# A helical minibinder across the lobes of calmodulin-2

The surface that this binder covers on calmodulin-2 spans both lobes and the linker between them. Each lobe offers a hydrophobic patch rich in methionine and phenylalanine, bordered by acidic side chains. The binder is a 64-residue miniprotein that meets this surface with two helices.

Target sequence: MADQLTEEQIAEFKEAFSLFDKDGNGNITTKELGTVMRSLGQNPTEGELQDMINEVDADGNGTIDFPEFLTMMARKMKDTDSEEEIREAFKVFDKDGNGFISAAELRHVMTNPGEKLTDEEVDEMIREADIDGDGQVNYEEFVKMMTSK

Starting binder: SREVRRLRRLIKASALGAVISFFLELLAKAKGSSEEEIKFYKSKAKIYLFFFFYYHERYMKAKQ

Here is the predicted structure of the unmutated complex.
Amino acid sequence: MADQLTEEQIAEFKEAFSLFDKDGNGNITTKELGTVMRSLGQNPTEGELQDMINEVDADGNGTIDFPEFLTMMARKMKDTDSEEEIREAFKVFDKDGNGFISAAELRHVMTNPGEKLTDEEVDEMIREADIDGDGQVNYEEFVKMMTSK
Amino acid sequence: SREVRRLRRLIKASALGAVISFFLELLAKAKGSSEEEIKFYKSKAKIYLFFFFYYHERYMKAKQ
């Protein structure tokens, strides 16, 4: 959860945030957001960009600053504390409905337009999640392991 | 060490993937995309966050 993030974890999200704040102003405008979305192969309208900012900008100041961004990420992080929510997230990509995701399916999930993990990075994630070493991710077991004390 | 550098790289990649997926979800909502497309990006962001915490825990142990 966001209130449990270490300074190091916050710094990692601040670095990721800087992708959108290229000038280092501490704020993401529609212009900067549009630049990044277009670099990812998207073509948002100005109204769409404004809607995106409005979703995050609770105070209505027309930009996203890092504290606002981190607050929204914390809401997403609450879902990662729930075994059911994470299992359901993995299930979206389990086309066979069998409780497993193949290496190929996980690789497809972990590829974003415009930003791609290297094949080595994806293979390492798969290896970490593939508890039995059989090339299949038993995501129910993996999620249980990560959410238990 | 080599393990520490590997984990740090995976942490950064996971964080970036989560942020990108989060904003792609917002764009899908703004465009009025299908519920399936919105859920796809939402789930992607959650999976990246899950890996982020997993690798960060590993990183903290490895650097000791």
């Amino acid at each position: 959860m966001a209130d449990q993030l270490t300074e190091e974890q916050i710094a990692e999200f601040k670095e990721a945030f800087s992708l959108f704040d290229k000038d280092g102003n501490g704020n993401i405008t529609t212009k900067e957001l549009g630049t990044v979305m277009r670099s990812l192969g998207q073509n948002p309208t100005e109204g769409e960009l404004q809607d995106m900012i409005n979703e995050v900008d609770a105070d209505g100041n027309g930009t996203i600053d890092f504290p606002e961004f981190l607050t929204m990420m914390a809401r997403k992080m609450k879902d990662t504390d729930s075994e059911e929510e994470i299992r359901e997230a993995f299930k979206v990509f389990d086309k066979d409905g069998n409780g497993f995701i193949s290496a190929a399916e996980l690789r497809h999930v972990m590829t974003n337009p415009g930003e791609k993990l290297t094949d080595e990075e994806v293979d390492e994630m798969i290896r970490e999640a593939d508890i039995d070493g059989d090339g299949q991710v038993n995501y129910e077991e993996f999620v249980k392991m990560m959410t238990s004390k | 060490s080599r393990e520490v550098r590997r984990l740090r790289r995976l942490i950064k990649a996971s964080a970036l993937g989560a942020v990108i997926s989060f904003f792609l979800e917002l764009l899908a909502k703004a465009k009025g995309s299908s519920e399936e497309e919105i859920k796809f990006y939402k789930s992607k962001a959650k999976i990246y966050l899950f890996f982020f915490f997993y690798y960060h825990e590993r990183y903290m142990k490895a650097k000791q």

All structures and binding outcomes here are computed predictions, and none has been checked by experiment. Each candidate is compared with the parent sequence, the best design up to that point, and every mutation is in the binder.

## The linker and the lobe surfaces beside it

The first candidate changes serine 43 to alanine and leucine 49 to phenylalanine. In this variant, predicted recognition of the target is intact. Ala43 meets the same target residues as the serine (Ala89, Val92 and Phe93), while Phe49 keeps the leucine's partners and adds target Thr80. The extra hydrophobic surface brings no clear gain, so the parent sequence stays.

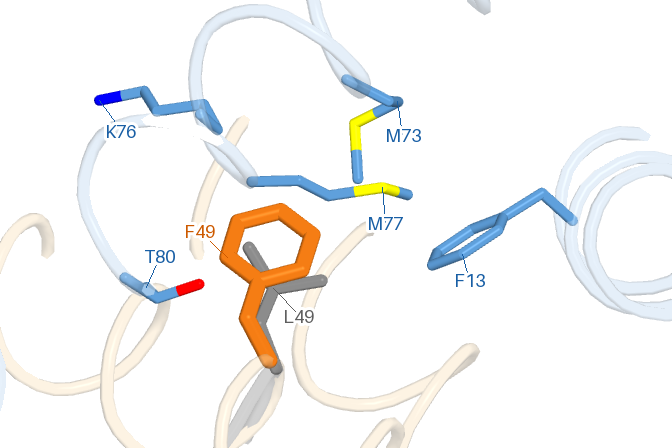
Leucine 49 (gray) to phenylalanine (orange), with target Phe13, Met73, Lys76, Met77 and Thr80 in blue. Here and below, any dashes link polar atoms that lie close in one sampled model; the text follows the consensus of the predictions, so the two can differ.

According to the structural model, changing phenylalanine 52 to tyrosine and phenylalanine 53 to methionine increases binding to the target. Tyr52 retains the ring's packing, reaches target Met77 and forms a hydrogen bond with target Glu12. Met53 leaves target Leu5 and Gln9 and lies against Met77 and Thr80. Tyrosine plausibly suits a border between hydrophobic and acidic surface, although neither mutation is tested alone. Both are carried forward.

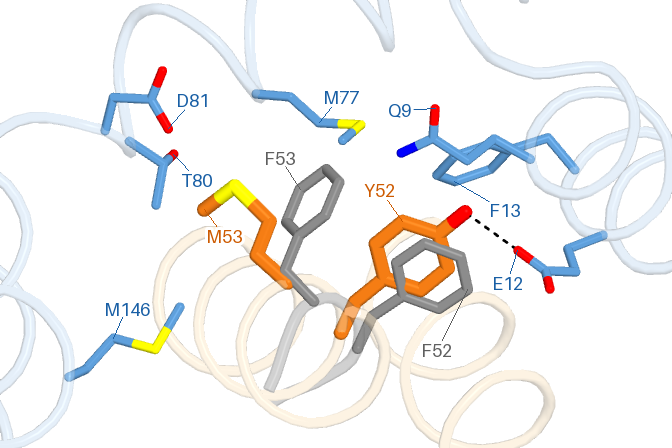
Phenylalanine 52 to tyrosine and phenylalanine 53 to methionine, near target Glu12, Phe13, Met77 and Thr80.

Changing phenylalanine 50 to alanine together with phenylalanine 51 to tyrosine appears beneficial to predicted binding. Ala50 keeps target Ile86 and Met146 but gives up Phe90, Phe142 and Val143. Tyr51 stays among target Met110, Met125 and Phe142, trades Ala129 for Met146, and hydrogen-bonds to the Met125 backbone. Removing one ring may let its neighbor settle better. The pair enters the parent sequence.

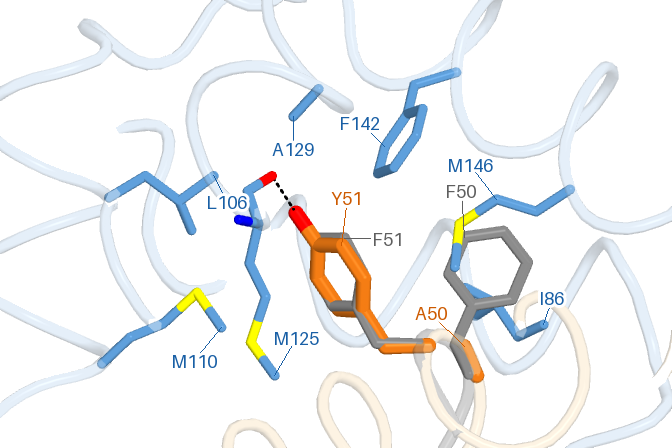
Phenylalanine 50 to alanine and phenylalanine 51 to tyrosine, with target Ile86, Met125, Phe142 and Met146.

## The first helix and the acidic margins

In the variant changing leucine 10 to lysine and alanine 18 to methionine, predicted recognition is poorer. Lys10 gains a salt bridge to target Glu128 but loses the leucine's contact with Met125. Met18 rests on target Met73 and Lys76, where alanine only grazes Met73. The new contacts may not repay the lost hydrophobic packing, but either mutation could be responsible, and neither is kept.

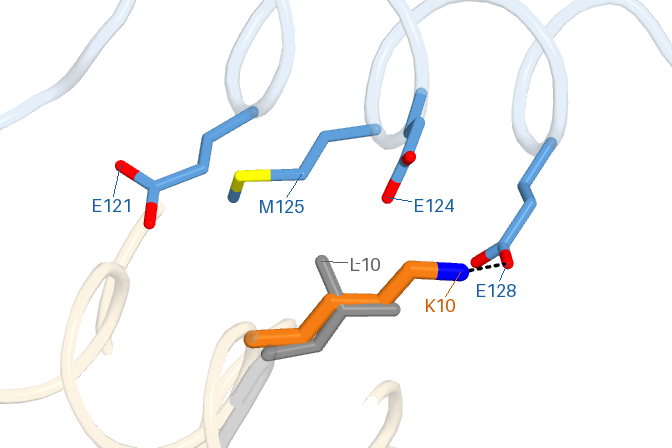
Leucine 10 to lysine, beside target Glu121, Glu124, Met125 and Glu128.

According to the model, isoleucine 11 to threonine increases binding. Both side chains lie against target Glu12, and a smaller, polar residue is probably a better neighbor for a carboxylate. Elsewhere, binder Tyr55 gains a hydrogen bond to target Glu128 as binder Arg58 loses its salt bridge there, so the benefit may be partly indirect. Thr11 joins the parent sequence.

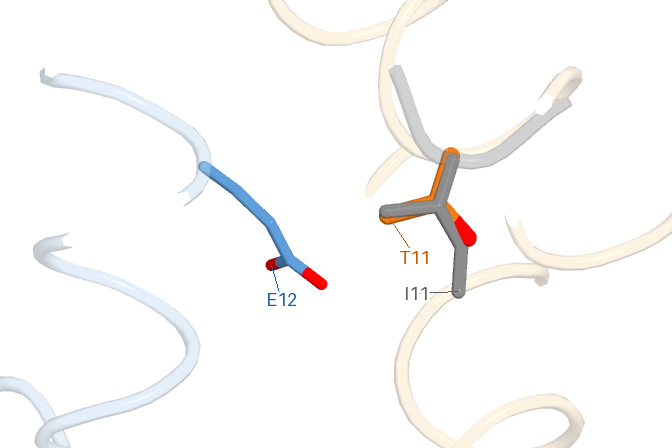
Isoleucine 11 to threonine, against target Glu12.

## The C-terminal pocket and its rim

Lysine 39 to asparagine appears inconsequential for predicted binding. The shorter side chain nearly loses touch with target Val92, suggesting that this peripheral contact contributes little. Lys39 remains.

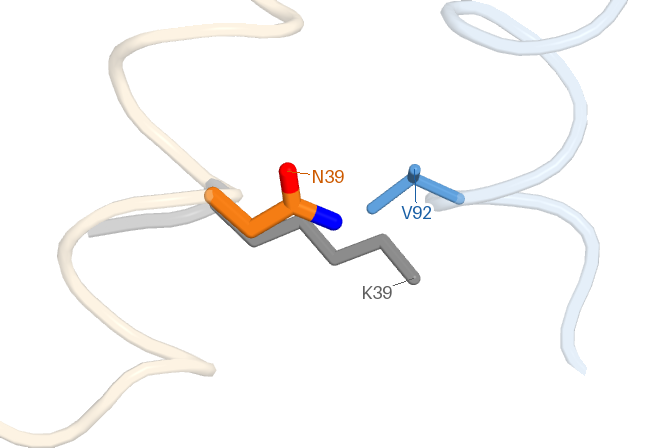
Lysine 39 to asparagine, near target Val92.

In the tyrosine 51 to leucine variant, predicted recognition is preserved. Leucine gives up target Met110 and the backbone hydrogen bond but still meets Met125, Phe142 and Met146. Neither the ring nor its hydroxyl therefore seems essential. The parent sequence retains Tyr51.

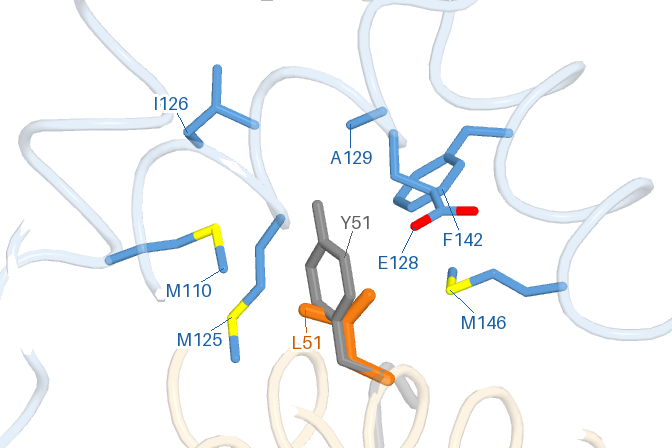
Tyrosine 51 to leucine, among target Met110, Met125, Phe142 and Met146.

According to the structural model, alanine 13 to serine combined with tyrosine 51 to leucine greatly decreases binding. The binder cannot be placed reliably, so its new contacts are unknown. In the parent sequence, Ala13 sits against target Leu117 and Glu121. Because Leu51 alone is tolerated, suspicion falls on the serine or the combination: a hydroxyl may fit poorly here, and serine favors helices less than alanine does. The candidate is dropped.

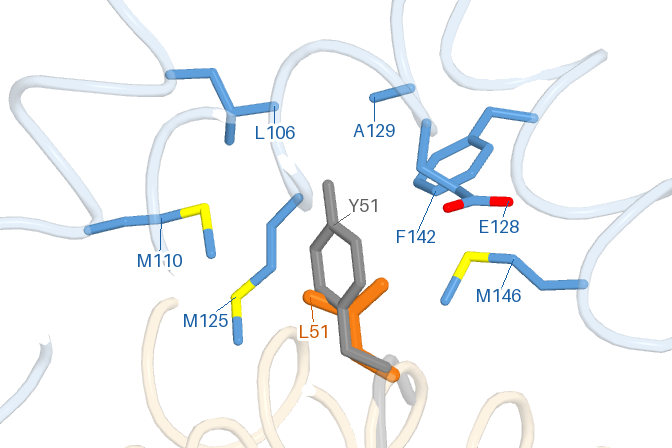
Tyrosine 51 to leucine, laid onto the parent sequence's pose, with target Met110, Met125, Phe142 and Met146.

Changing tyrosine 51 to phenylalanine and histidine 56 to tyrosine appears detrimental to predicted binding. Phe51 keeps the pocket contacts without the backbone hydrogen bond. Tyr56 exchanges a hydrogen bond to target Glu12 for one to Thr6, and binder Thr11 also loses contact with that glutamate. Since leucine at 51 does without the backbone bond, disturbance around position 56 is a plausible, unproven cause. Neither mutation is kept.

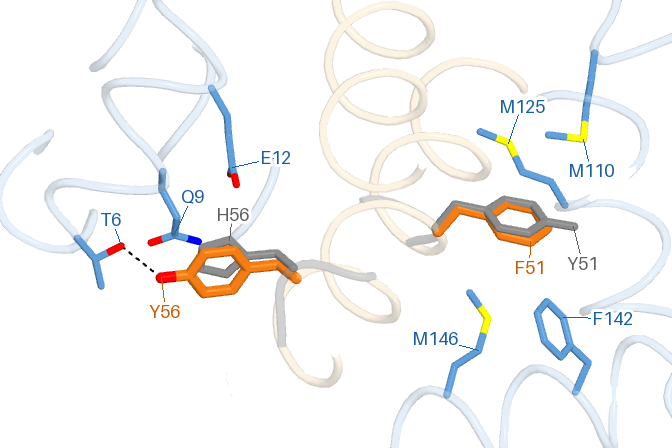
Tyrosine 51 to phenylalanine and histidine 56 to tyrosine, with target Thr6, Glu12, Met125 and Phe142.

In the phenylalanine 40 to tyrosine variant, modelled recognition is essentially unchanged. Either ring rests on target Phe93, and the added hydroxyl finds no hydrogen-bond partner on the target. Phe40 stays.

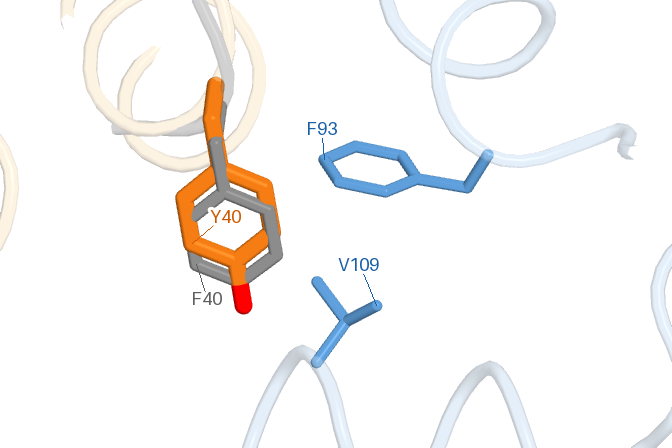
Phenylalanine 40 to tyrosine, beside target Phe93 and Val109.

## Contacts spanning both lobes

According to the model, leucine 10 to lysine with leucine 27 to lysine decreases binding. Lys10 forms a salt bridge with target Glu124 but leaves Glu121 and Met125. Lys27 keeps target Pro44 and Met52, adds Met37 and hydrogen-bonds to Gln42. Both candidates containing Lys10 lose its packing against target Met125 and fare worse, which suggests a need for hydrophobic bulk there, though neither isolates it. The parent sequence stands.

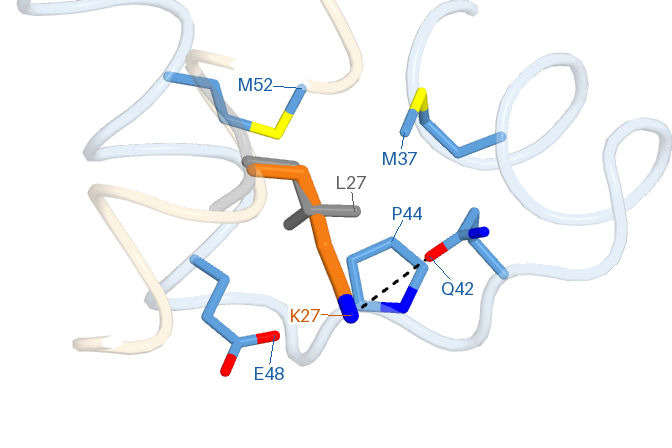
Leucine 27 to lysine, with target Met37, Gln42, Pro44 and Met52.

Arginine 9 to lysine appears to make little difference to predicted binding. Lysine preserves the positive charge and the contact with target Glu121, and adds a salt bridge to Glu120. Such pairs often contribute little where water competes for the charges. Arg9 is retained.

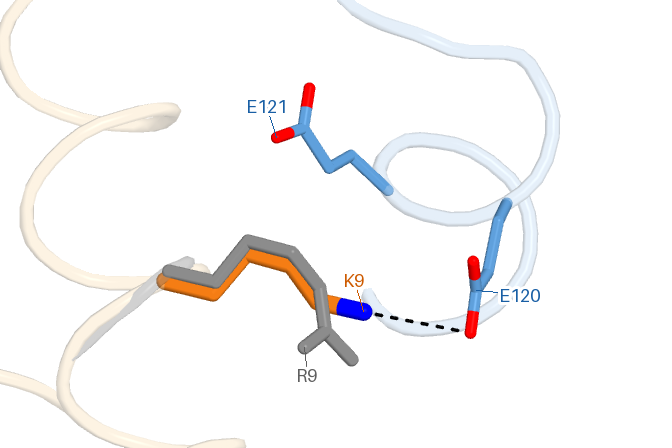
Arginine 9 to lysine, near target Glu120 and Glu121.

In the variant changing alanine 15 to histidine and tyrosine 51 to valine, predicted recognition is far poorer. Val51 reaches only target Met125, losing Met110, Phe142, Met146 and the backbone hydrogen bond. His15 keeps target Phe13 and extends to Glu12, while binder Thr11 and Lys12 lose packing nearby. An underfilled pocket and crowding at position 15 could both contribute. Both mutations are discarded.

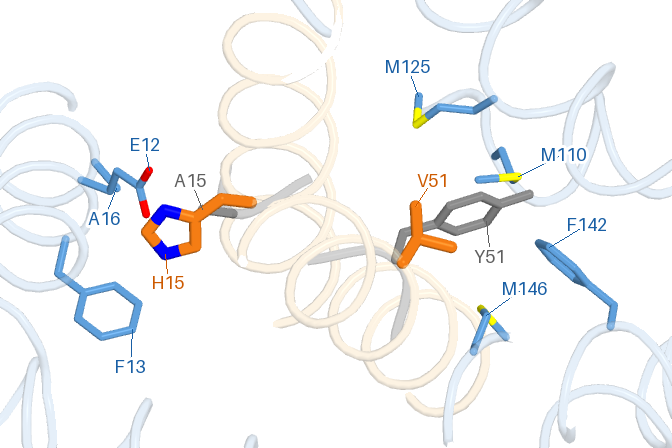
Alanine 15 to histidine and tyrosine 51 to valine, with target Glu12, Phe13, Met125 and Phe142.

According to the structural model, phenylalanine 23 to isoleucine with tyrosine 51 to leucine decreases binding. Phe23 occupies the target's N-terminal pocket, touching Phe20, Leu33, Met52 and Ile64, whereas isoleucine meets only Phe20 and Met37. Leu51 makes the same contacts as it does alone, so the shorter reach of branched Ile23 is the likelier cause. The pair is set aside.

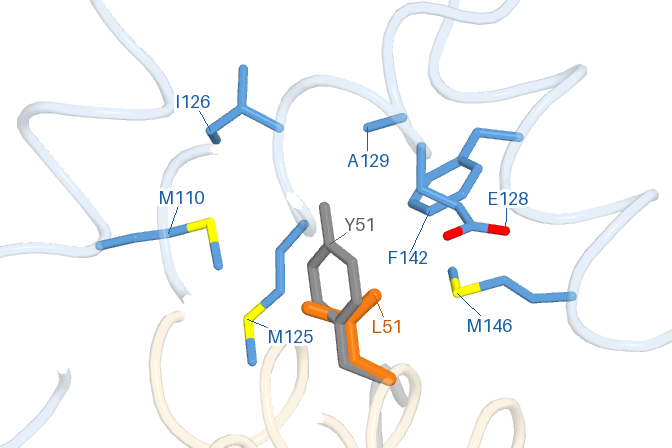
Tyrosine 51 to leucine, surrounded by target Met110, Met125, Phe142 and Met146.

## The second helix along the linker and C-terminal lobe

Changing alanine 30 to lysine and methionine 53 to lysine appears inconsequential for modelled binding. Position 30 shifts from target Glu48 to Asp51, Met52 and a salt bridge with Glu55. Lys53 replaces packing against target Met77 and Thr80 with hydrogen bonds, and pairs with Asp81. Binder Glu25 meanwhile loses its salt bridge to target Lys76. Gains and losses may cancel, and the parent sequence is unchanged.

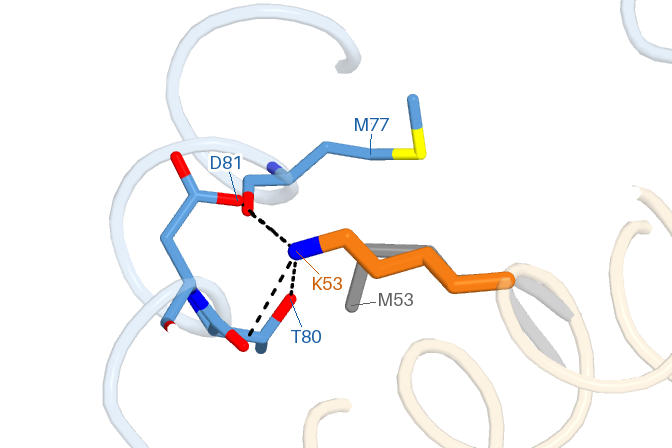
Methionine 53 to lysine, beside target Met77, Thr80 and Asp81.

With phenylalanine 40 to tyrosine and lysine 44 to alanine, predicted recognition is intact. Alanine forfeits the lysine's close packing and its hydrogen bonds to target Asn112 and the Val109 backbone. Tyr40 now touches target Val109 as well as Phe93, so it may compensate, or those bonds may matter little. Neither mutation is adopted.

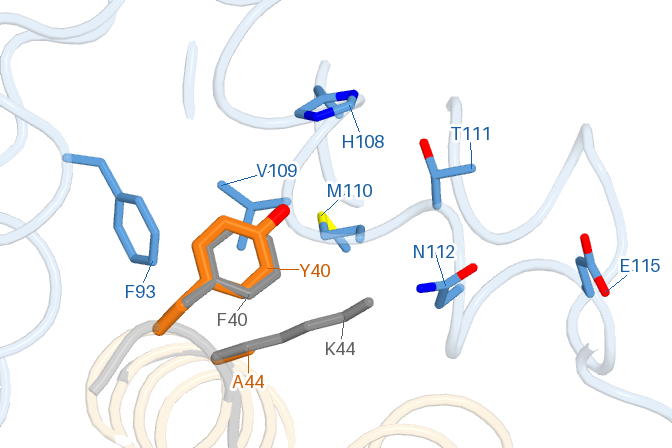
Phenylalanine 40 to tyrosine and lysine 44 to alanine, near target Phe93, Val109 and Asn112.

According to the model, serine 43 to aspartate leaves binding unaffected. Contacts with target Ala89, Val92 and Phe93 persist, as they do with alanine, suggesting that this site accepts small side chains of differing polarity. Ser43 stays.

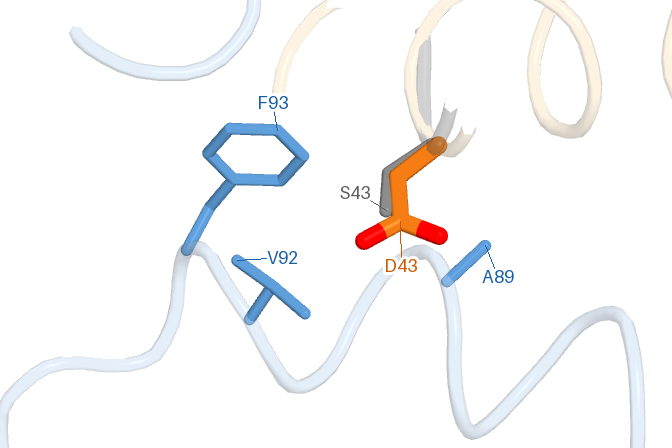
Serine 43 to aspartate, against target Ala89, Val92 and Phe93.

## The N-terminal pocket and its rim

Changing phenylalanine 23 to methionine and alanine 30 to isoleucine appears neutral for predicted binding. Met23 keeps target Phe20 and Met52 but loses Leu33 and Ile64, while Ile30 extends from target Glu48 to Asp51 and Met52. Flexible methionine may suit the pocket better than isoleucine does, or the packing at position 30 may offset a loss. The pair is not carried forward.

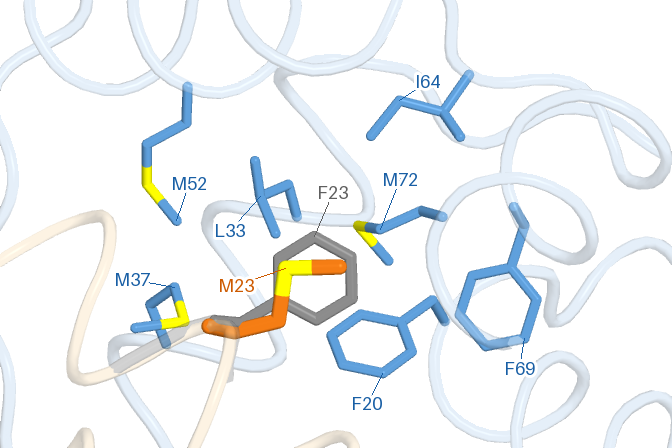
Phenylalanine 23 to methionine, among target Phe20, Leu33, Met52 and Ile64.

In the lysine 31 to valine variant, predicted recognition holds steady. Valine still touches target Glu48 but loses the salt bridge to it and the hydrogen bond to the Asn43 backbone. These rim interactions seem dispensable, and the parent sequence keeps Lys31.

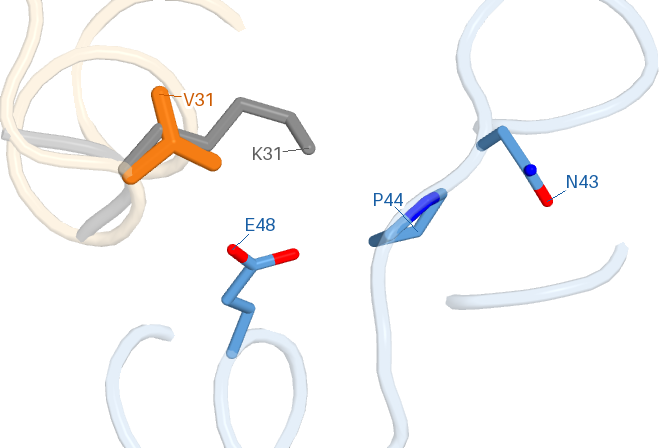
Lysine 31 to valine, with target Asn43, Pro44 and Glu48.

## The interface as a whole

The best design overall is: SREVRRLRRLTKASALGAVISFFLELLAKAKGSSEEEIKFYKSKAKIYLAYYMYYHERYMKAKQ

It carries Thr11, Ala50, Tyr51, Tyr52 and Met53. Its interface is modelled with confidence, and its predicted binding is far better than that of the starting binder.

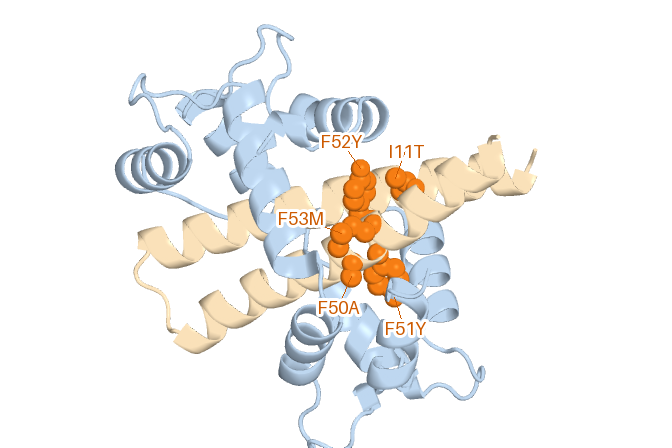
The final complex, with the target pale blue, the binder pale orange and the side chains that differ from the start as orange spheres.

The predictions favor a substantial hydrophobic side chain in each lobe. In the C-terminal pocket, binder position 51 takes tyrosine or leucine, with alanine sufficient beside it at 50. In the N-terminal pocket, position 23 takes phenylalanine, or methionine when accompanied by Ile30. Paired mutations also suggest keeping leucine at 10 and small alanines at 13 and 15.

Around target Glu12, the predictions favor polar side chains: threonine at binder position 11 and, less certainly, hydrogen-bonding tyrosine at 52 and histidine at 56. Positions 9, 30, 31, 39, 40, 43 and 44 tolerate the substitutions tried, and extra salt bridges bring no evident reward despite the target's acidity.

The changes to avoid, each inferred from a paired mutation, are lysine at 10, serine at 13, bulk at 15, tyrosine at 56, and beta-branched residues in the pockets, namely isoleucine at 23 and valine at 51. Overall, the predictions favor filling both hydrophobic pockets and preserving the close fit of the first helix over adding charge.